Engineer: The target is an SH3 domain-containing protein from Hyphomicrobiales.

Target sequence: MKTRMVWLGVLIASPLFSHTAQAACREPQTGTNAAPLFSPPLAMVVTGAGRLPFYTAPDSHCAMKAVFVIPNDQLIAYAQTNSGWASVMYTNPKTGKDISGWVKAARLKTSGTMGPQQ

Starting nanobody, numbered sequentially along the chain: EVQLVESGGGLVQAGGSLRLFCAASGFDFSGAIFAWLRQAPGKRREWVAMISPKGRAHYADSVKDRFTISRDNAKNTVSLQMNSLKPEDTAIYFCAALDGAKGMYNLNYDHWGQGTQVTVSS

In silico complex, binder last:
Amino acid sequence: MKTRMVWLGVLIASPLFSHTAQAACREPQTGTNAAPLFSPPLAMVVTGAGRLPFYTAPDSHCAMKAVFVIPNDQLIAYAQTNSGWASVMYTNPKTGKDISGWVKAARLKTSGTMGPQQ
Amino acid sequence: EVQLVESGGGLVQAGGSLRLFCAASGFDFSGAIFAWLRQAPGKRREWVAMISPKGRAHYADSVKDRFTISRDNAKNTVSLQMNSLKPEDTAIYFCAALDGAKGMYNLNYDHWGQGTQVTVSS
Repeated sequence: MKTRMVWLGVLIASPLFSHTAQAACREPQTGTNAAPLFSPPLAMVVTGAGRLPFYTAPDSHCAMKAVFVIPNDQLIAYAQTNSGWASVMYTNPKTGKDISGWVKAARLKTSGTMGPQQ
Repeated sequence: EVQLVESGGGLVQAGGSLRLFCAASGFDFSGAIFAWLRQAPGKRREWVAMISPKGRAHYADSVKDRFTISRDNAKNTVSLQMNSLKPEDTAIYFCAALDGAKGMYNLNYDHWGQGTQVTVSS
């Protein structure tokens, strides 16, 4: 059996998988005309009914499996795309775990800011 | 007894760089959200940057691409690397923290430092 595992293909396999995932669900650059930043970040509350799923990118094909918030949960929002997606963070008040990702902005209502308004 | 202590401020020429540090103690550092805010003479305090517990950073438009917020959970420090400094960046810079399970629902930062002066000469 050879130990000349020299074949670099092992590394290529990892990059190929990463490249495929990036092509399908790639986060946009925020602070652009298409995804302007909130300054300061906004405090927001989940509105409406039912679960609000998290997405890895602002695209309906990019849902995070079993990751969601529910009405009246509070989020911090950093940016919003012109196509109705918000870049947010949720911290679970019981466990302290945080989750970052994208959600549909239509399900959010502003409740304040995370710093003095300008 | 919670403390946030800023350091690294000073006088620097326009176009120069400075690195600010914030040493935190007395609360759970790893679960906290940290921010830098600044207050220029005669102006309201403004938000500059924020970093999540997992290290995801966010910036005000005025400093984006020039400033970098980072955290070191091993040293319980947050830093702000400030590059391409402008006279408009002259301010007192404050470190602030949103303490995990309590801070999200108050909409206010739970802890504040005393601030460190940054002066950018033209």

Analyst: Every structure and binding outcome here is a computational prediction, not a measurement.

Engineer: Would changing the binder's serine 52 to glycine, lysine 54 to valine and leucine 98 to isoleucine make binding worse or better?

Analyst: Neither, by prediction, so the starting design remains the current lead. In CDR2, Gly52 only grazes target Met89, where serine rests against it, and Val54 still hydrogen-bonds to target Asp98. In CDR3, Ile98 meets target Met114 as leucine does.

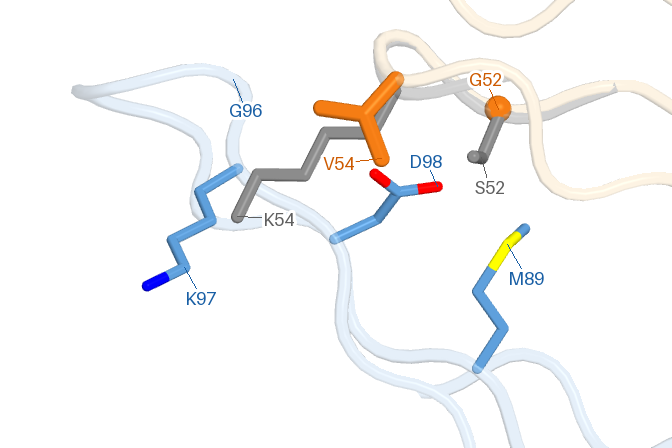
Lysine 54 to valine and serine 52 to glycine near target Met89 and Asp98, with the old binder overlaid on the new pose, old side chains gray, new ones orange and target residues blue. Only one of the repeated predictions is pictured each time, with dashes for its possible hydrogen bonds; a bond that most other predictions lack is treated as absent in the text.

Engineer: Does serine 52 to asparagine give the target a stronger partner?

Analyst: No, a weaker one is predicted. Serine lies against target Met89, but the asparagine variant cannot be placed reliably, so its contacts offer no explanation.

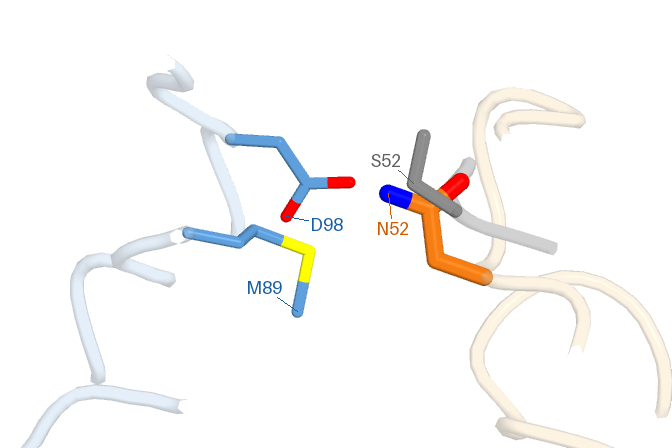
Serine 52 to asparagine, beside target Met89 and Asp98.

Engineer: What's the effect of lysine 54 to serine, histidine 58 to arginine and leucine 98 to phenylalanine?

Analyst: Strongly positive in the predictions, and this becomes the current lead. Ser54 makes an additional hydrogen bond to target Asp98, in place of lysine's packing. Arg58 in CDR2 keeps the contact with target Tyr78, and Phe98 the one with target Met114. No single change can take the credit.

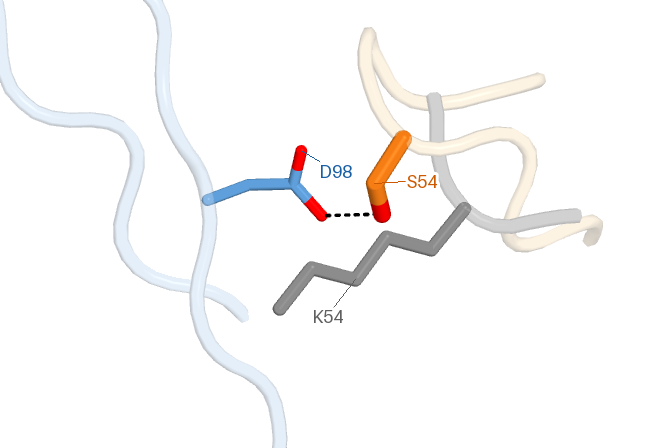
Lysine 54 to serine, beside target Asp98.

Engineer: Do glycine 31 to leucine, serine 54 to lysine and glycine 100 to leucine improve binding, or are they a liability?

Analyst: They improve predicted binding, and all are carried forward. The glycines offer little contact, whereas Leu31 in CDR1 reaches target Thr95, and Leu100 in CDR3 covers target Thr91 and Pro93. Lys54 gives up serine's bonds to target Asp98 and lies along Gly96 and Lys97. The added nonpolar cover plausibly helps, though the changes are not separated.

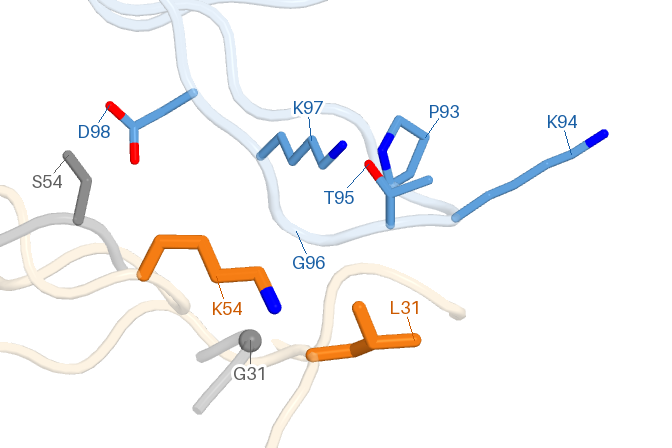
Serine 54 to lysine and glycine 31 to leucine, along target Pro93 through Asp98.

Engineer: Is the leucine 100 to arginine variant worse at binding than the current lead?

Analyst: Yes, it is predicted to be worse. Arg100 still touches target Pro93 but loses Thr91. A proline ring and a threonine methyl group probably suit a compact hydrophobic neighbour better than a long, charged one.

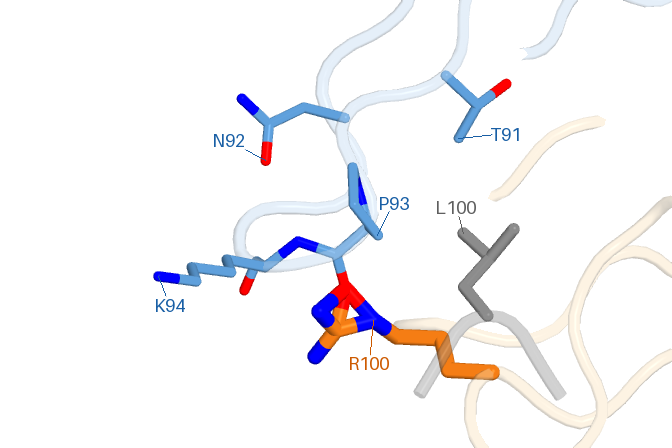
Leucine 100 to arginine, near target Thr91 and Pro93.

Engineer: Would ordering serine 52 to tryptophan give me a better binder?

Analyst: No, a worse one is expected. Trp52 spreads over target Ile76, Tyr78, Met89 and Thr91, and hydrogen-bonds to Thr91 instead of Asp98. Meanwhile, binder Met50 loses its packing with target Tyr78, and binder Arg56 with target Ser100. The large ring may gain contacts at its neighbours' expense.

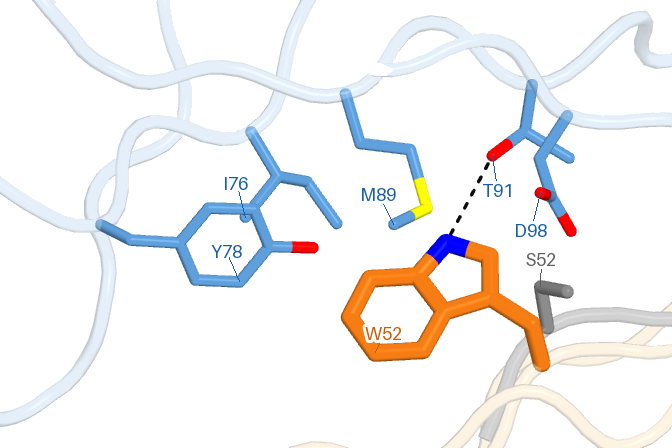
Serine 52 to tryptophan, among target Ile76, Tyr78, Met89, Thr91 and Asp98.

Engineer: Hypothetically, would phenylalanine 98 to isoleucine make binding worse or better?

Analyst: Better, as modelled, and this becomes the current lead. Both side chains touch target Met114, but binder Leu107 now settles against target Gln74 and Leu75, with a backbone hydrogen bond to Gln74. The smaller residue may let CDR3 sit closer to that strand.

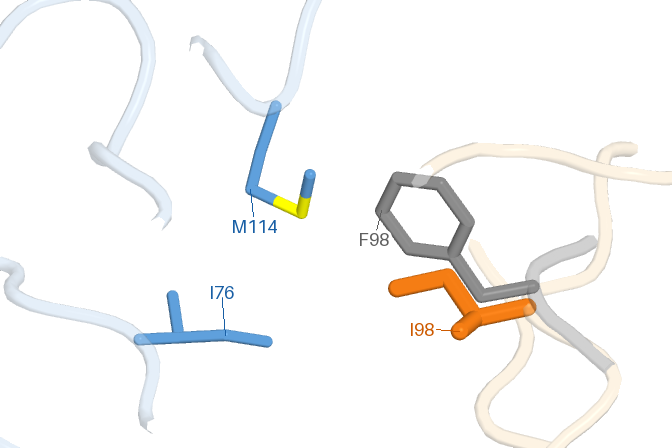
Phenylalanine 98 to isoleucine, near target Ile76 and Met114.

Engineer: Could you check whether proline 53 to threonine, arginine 58 to phenylalanine and leucine 107 to phenylalanine give the target a stronger partner?

Analyst: No, a far weaker one is predicted, and the binder shifts. Thr53 gains a hydrogen bond to the backbone of target Gly96 but leaves Thr91. Phe58 cannot make the bond that arginine forms with target Ser100 in the current lead, and Phe107 loses the backbone bond to target Gln74. Either lost bond could contribute.

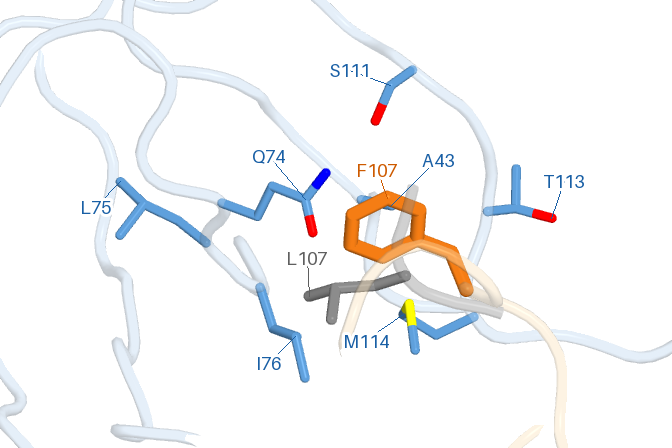
Leucine 107 to phenylalanine, near target Ala43, Gln74 and Met114.

Engineer: What's the effect on binding of isoleucine 33 to leucine, methionine 50 to tryptophan and proline 53 to leucine?

Analyst: Strongly negative, by prediction. Leu33 keeps target Thr91, Trp50 trades target Met114 for Tyr78 and Met89, and Leu53 moves from target Thr91 and Gly96 to Pro93. Binder Leu31 also leaves target Thr95. Extra bulk in CDR2 may upset the fit, but no one change can be blamed.

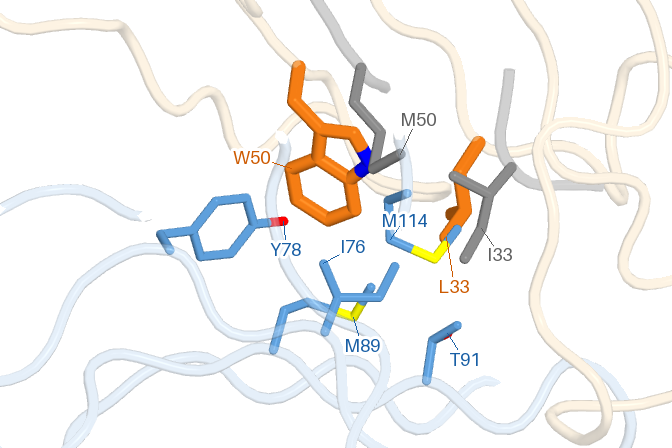
Methionine 50 to tryptophan and isoleucine 33 to leucine, near target Ile76, Tyr78, Met89 and Thr91.

Engineer: Do serine 52 to tyrosine, proline 53 to arginine and arginine 58 to leucine improve binding, or are they a liability?

Analyst: They are a large predicted liability. Tyr52 loses serine's hydrogen bond to target Asp98, and Leu58 loses arginine's to target Ser100. The pose moves, and CDR1 comes away from target Thr91 and Thr95. A new salt bridge from Arg53 to target Asp98 apparently cannot compensate.

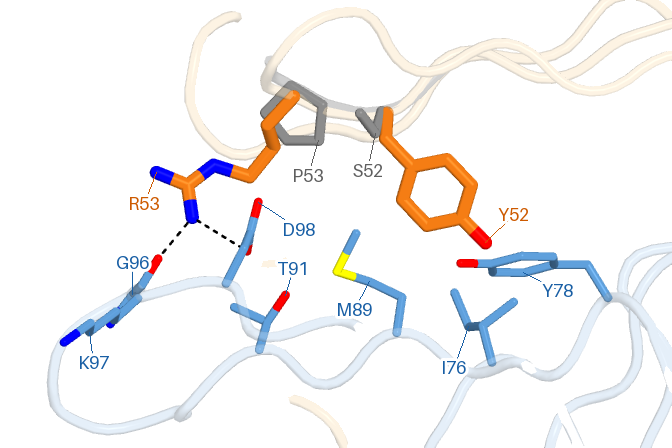
Serine 52 to tyrosine and proline 53 to arginine near target Tyr78, Met89 and Asp98, with the old binder overlaid on the new pose.

Engineer: Is the variant with lysine 54 to arginine, arginine 58 to lysine and leucine 100 to phenylalanine worse than the current lead?

Analyst: Yes, its computed binding is worse. Arg54 bonds to the backbone of target Thr95, while Lys58 and Phe100 keep their predecessors' contacts. However, binder Met104 and Leu107 lose their backbone hydrogen bonds to target Gln74, suggesting that even conservative changes can loosen CDR3.

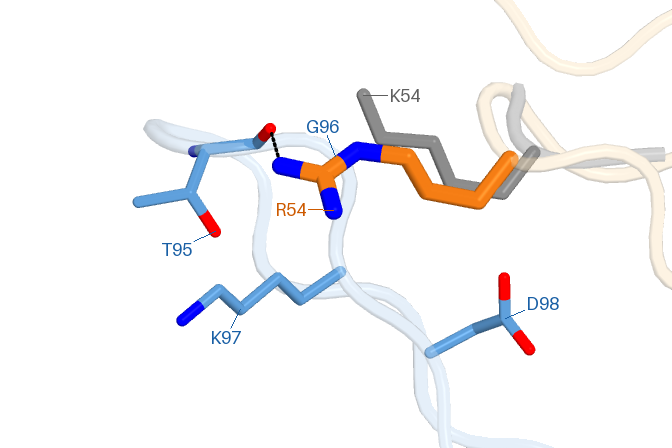
Lysine 54 to arginine, along target Thr95 through Asp98.

Engineer: Would ordering serine 52 to alanine give me a better binder than I have now?

Analyst: No, an equivalent one is expected, so serine stays. Ala52 still touches target Met89 but no longer bonds to Asp98, and the binder's framework gains contacts with target Gln117 and Gln118. Small size seems to matter more here than the hydroxyl.

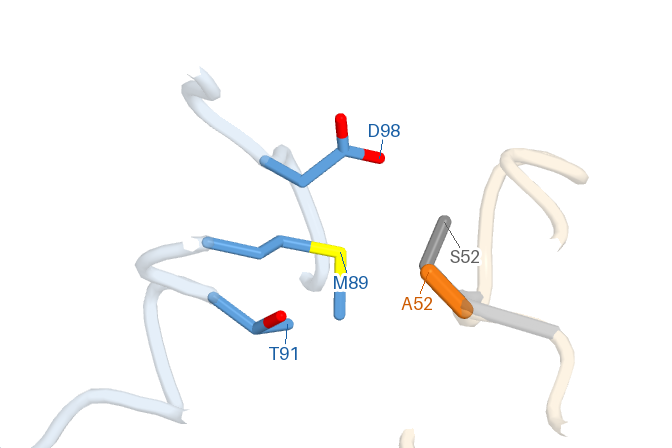
Serine 52 to alanine, near target Met89, Thr91 and Asp98.

Engineer: Would leucine 31 to alanine, serine 52 to isoleucine and leucine 100 to phenylalanine make binding worse or better?

Analyst: Far worse, the predictions say. The short Ala31 no longer reaches target Thr95, Ile52 touches target Asp98 without a hydrogen bond, and Phe100 keeps target Pro93 but loses Thr91. Thinner packing and added bulk at binder position 52 could both be responsible.

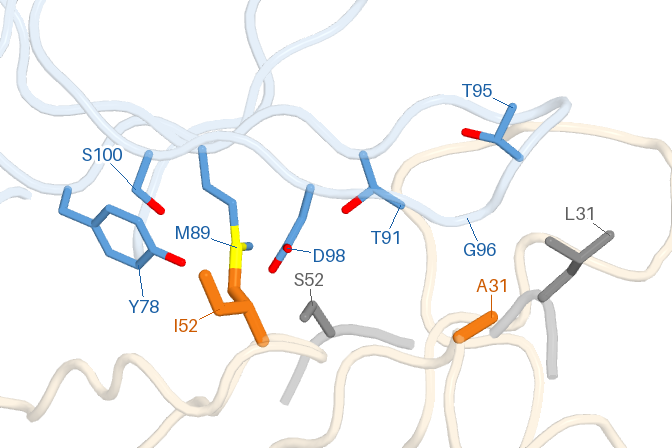
Serine 52 to isoleucine and leucine 31 to alanine, near target Met89, Thr95 and Asp98.

Engineer: Do arginine 56 to methionine, arginine 58 to histidine and tyrosine 109 to tryptophan give the target a stronger partner?

Analyst: No, a much weaker one, as modelled. Neutral Met56 forfeits a salt bridge with target Asp98 and a hydrogen bond to Ser100. His58 bonds to target Tyr78 instead of Ser100, while Trp109 preserves the bond to the backbone of target Met114. Losing the arginines' polar network is a plausible cause, though it is not isolated.

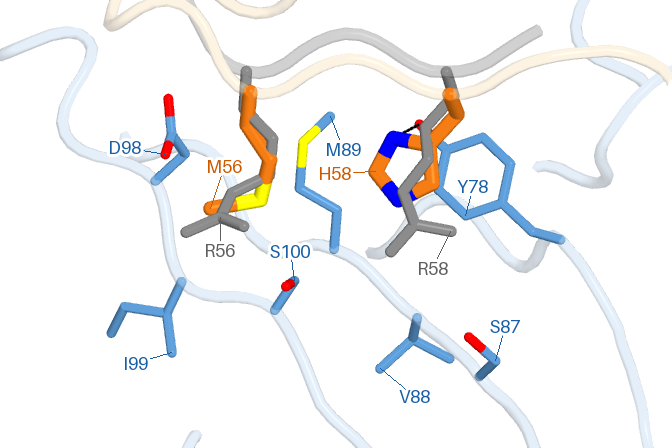
Arginine 56 to methionine and arginine 58 to histidine, near target Tyr78, Met89, Asp98 and Ser100.

Engineer: What's the effect of leucine 31 to tryptophan, methionine 50 to valine and proline 53 to histidine?

Analyst: The predicted effect is strongly negative. In the current lead, Leu31 touches target Thr95, Met50 meets target Ile76 and Met114, and Pro53 meets target Thr91 and Gly96. The variant has no dependable placement, so the cause stays unclear.

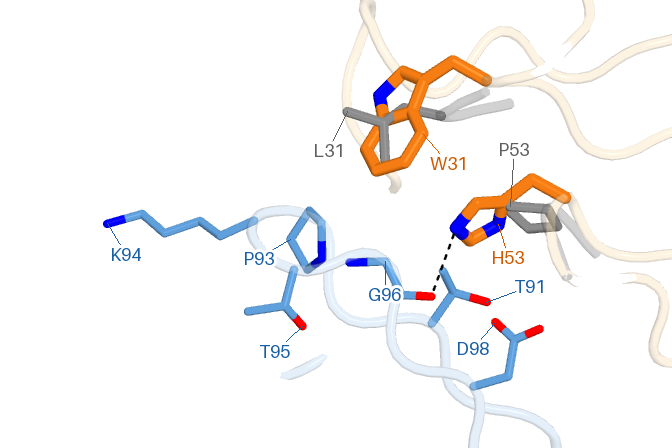
Leucine 31 to tryptophan and proline 53 to histidine, near target Thr91, Thr95 and Gly96.

Engineer: Does arginine 58 to phenylalanine alone improve binding, or is it a liability?

Analyst: It's a large liability in the predictions. Phe58 lies against target Tyr78 and Met89 but cannot bond to Ser100. Binder Trp47 also loses its packing with target Tyr78, and binder Arg56 with target Asp98. This site appears to favor a long side chain with a polar tip.

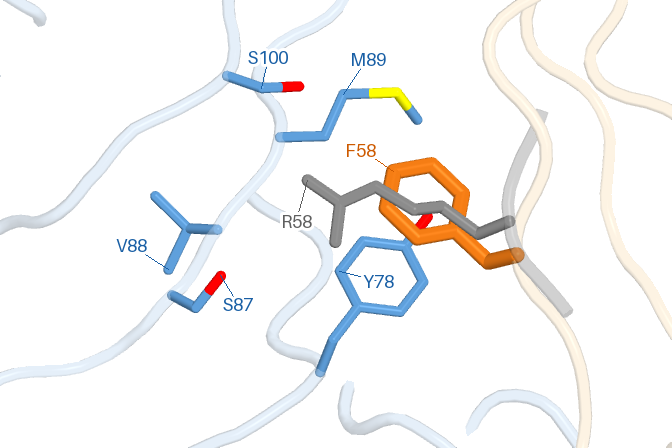
Arginine 58 to phenylalanine, near target Tyr78, Met89 and Ser100.

Engineer: Is the tyrosine 109 to methionine variant worse at binding than the current lead?

Analyst: Yes, far worse by prediction. Met109 in CDR3 still touches target Met114 but lacks tyrosine's hydrogen bond to its backbone. Binder Leu107 also loses its bond to target Gln74 and its contacts with Leu75 and Ile76. Tyrosine may therefore anchor this part of the loop.

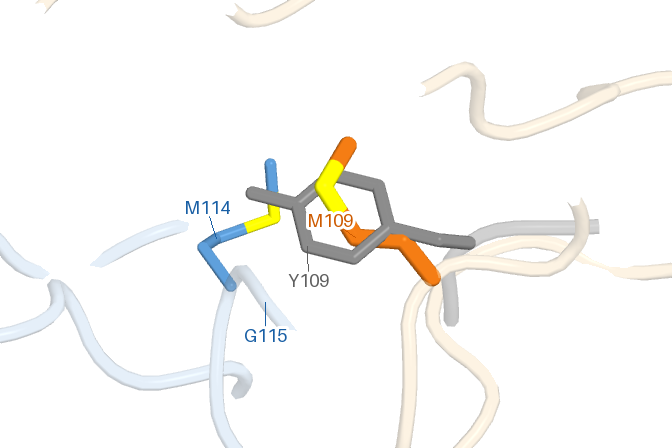
Tyrosine 109 to methionine, beside target Met114 and Gly115.

Engineer: Would ordering leucine 107 to phenylalanine alone give me a better binder?

Analyst: No, a worse one is expected. Phe107 still covers target Gln74, Leu75 and Ile76 and adds Ala43, but the backbone hydrogen bond to Gln74 disappears. The larger ring may hold the binder's backbone away from that strand.

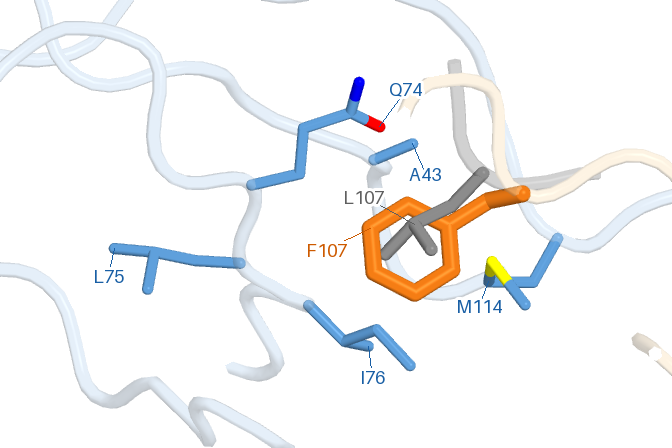
Leucine 107 to phenylalanine, near target Ala43, Gln74, Leu75 and Ile76.

Engineer: Which design is best overall?

Analyst: The one from the seventh trial, predicted to bind far better than the start, with a confidently modelled interface. Its net changes are glycine 31 to leucine, histidine 58 to arginine, leucine 98 to isoleucine and glycine 100 to leucine.

Final sequence: EVQLVESGGGLVQAGGSLRLFCAASGFDFSLAIFAWLRQAPGKRREWVAMISPKGRARYADSVKDRFTISRDNAKNTVSLQMNSLKPEDTAIYFCAAIDLAKGMYNLNYDHWGQGTQVTVSS

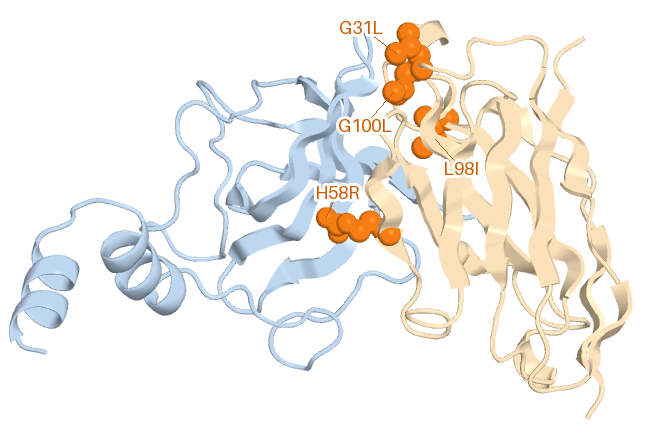
The final complex, with the target pale blue, the binder pale orange and side chains that differ from the start as orange spheres.

Engineer: What does this target want from a binder?

Analyst: In CDR2, the predictions favor long, positively charged hydrogen-bond donors: Arg56 facing target Asp98 and Ser100, and Arg58 facing target Tyr78 and Ser100. The evidence is more direct for Arg58. Binder position 52 does best small, as serine or alanine.

In CDR3, they favor aliphatic side chains: Ile98 against target Met114, Leu100 over target Thr91 and Pro93, and Leu107 along target Gln74 to Ile76. Binder residues 104 to 107 make backbone hydrogen bonds to target Gln74, and binder Tyr109 bonds to the backbone of target Met114. The binder's Leu31, Met50 and Pro53 also look worth keeping, though they vary only in combined changes.

The predictions disfavor larger residues at binder position 52, arginine at 100, methionine at 109, and phenylalanine at 58 or 107, where extra packing comes at the price of a hydrogen bond.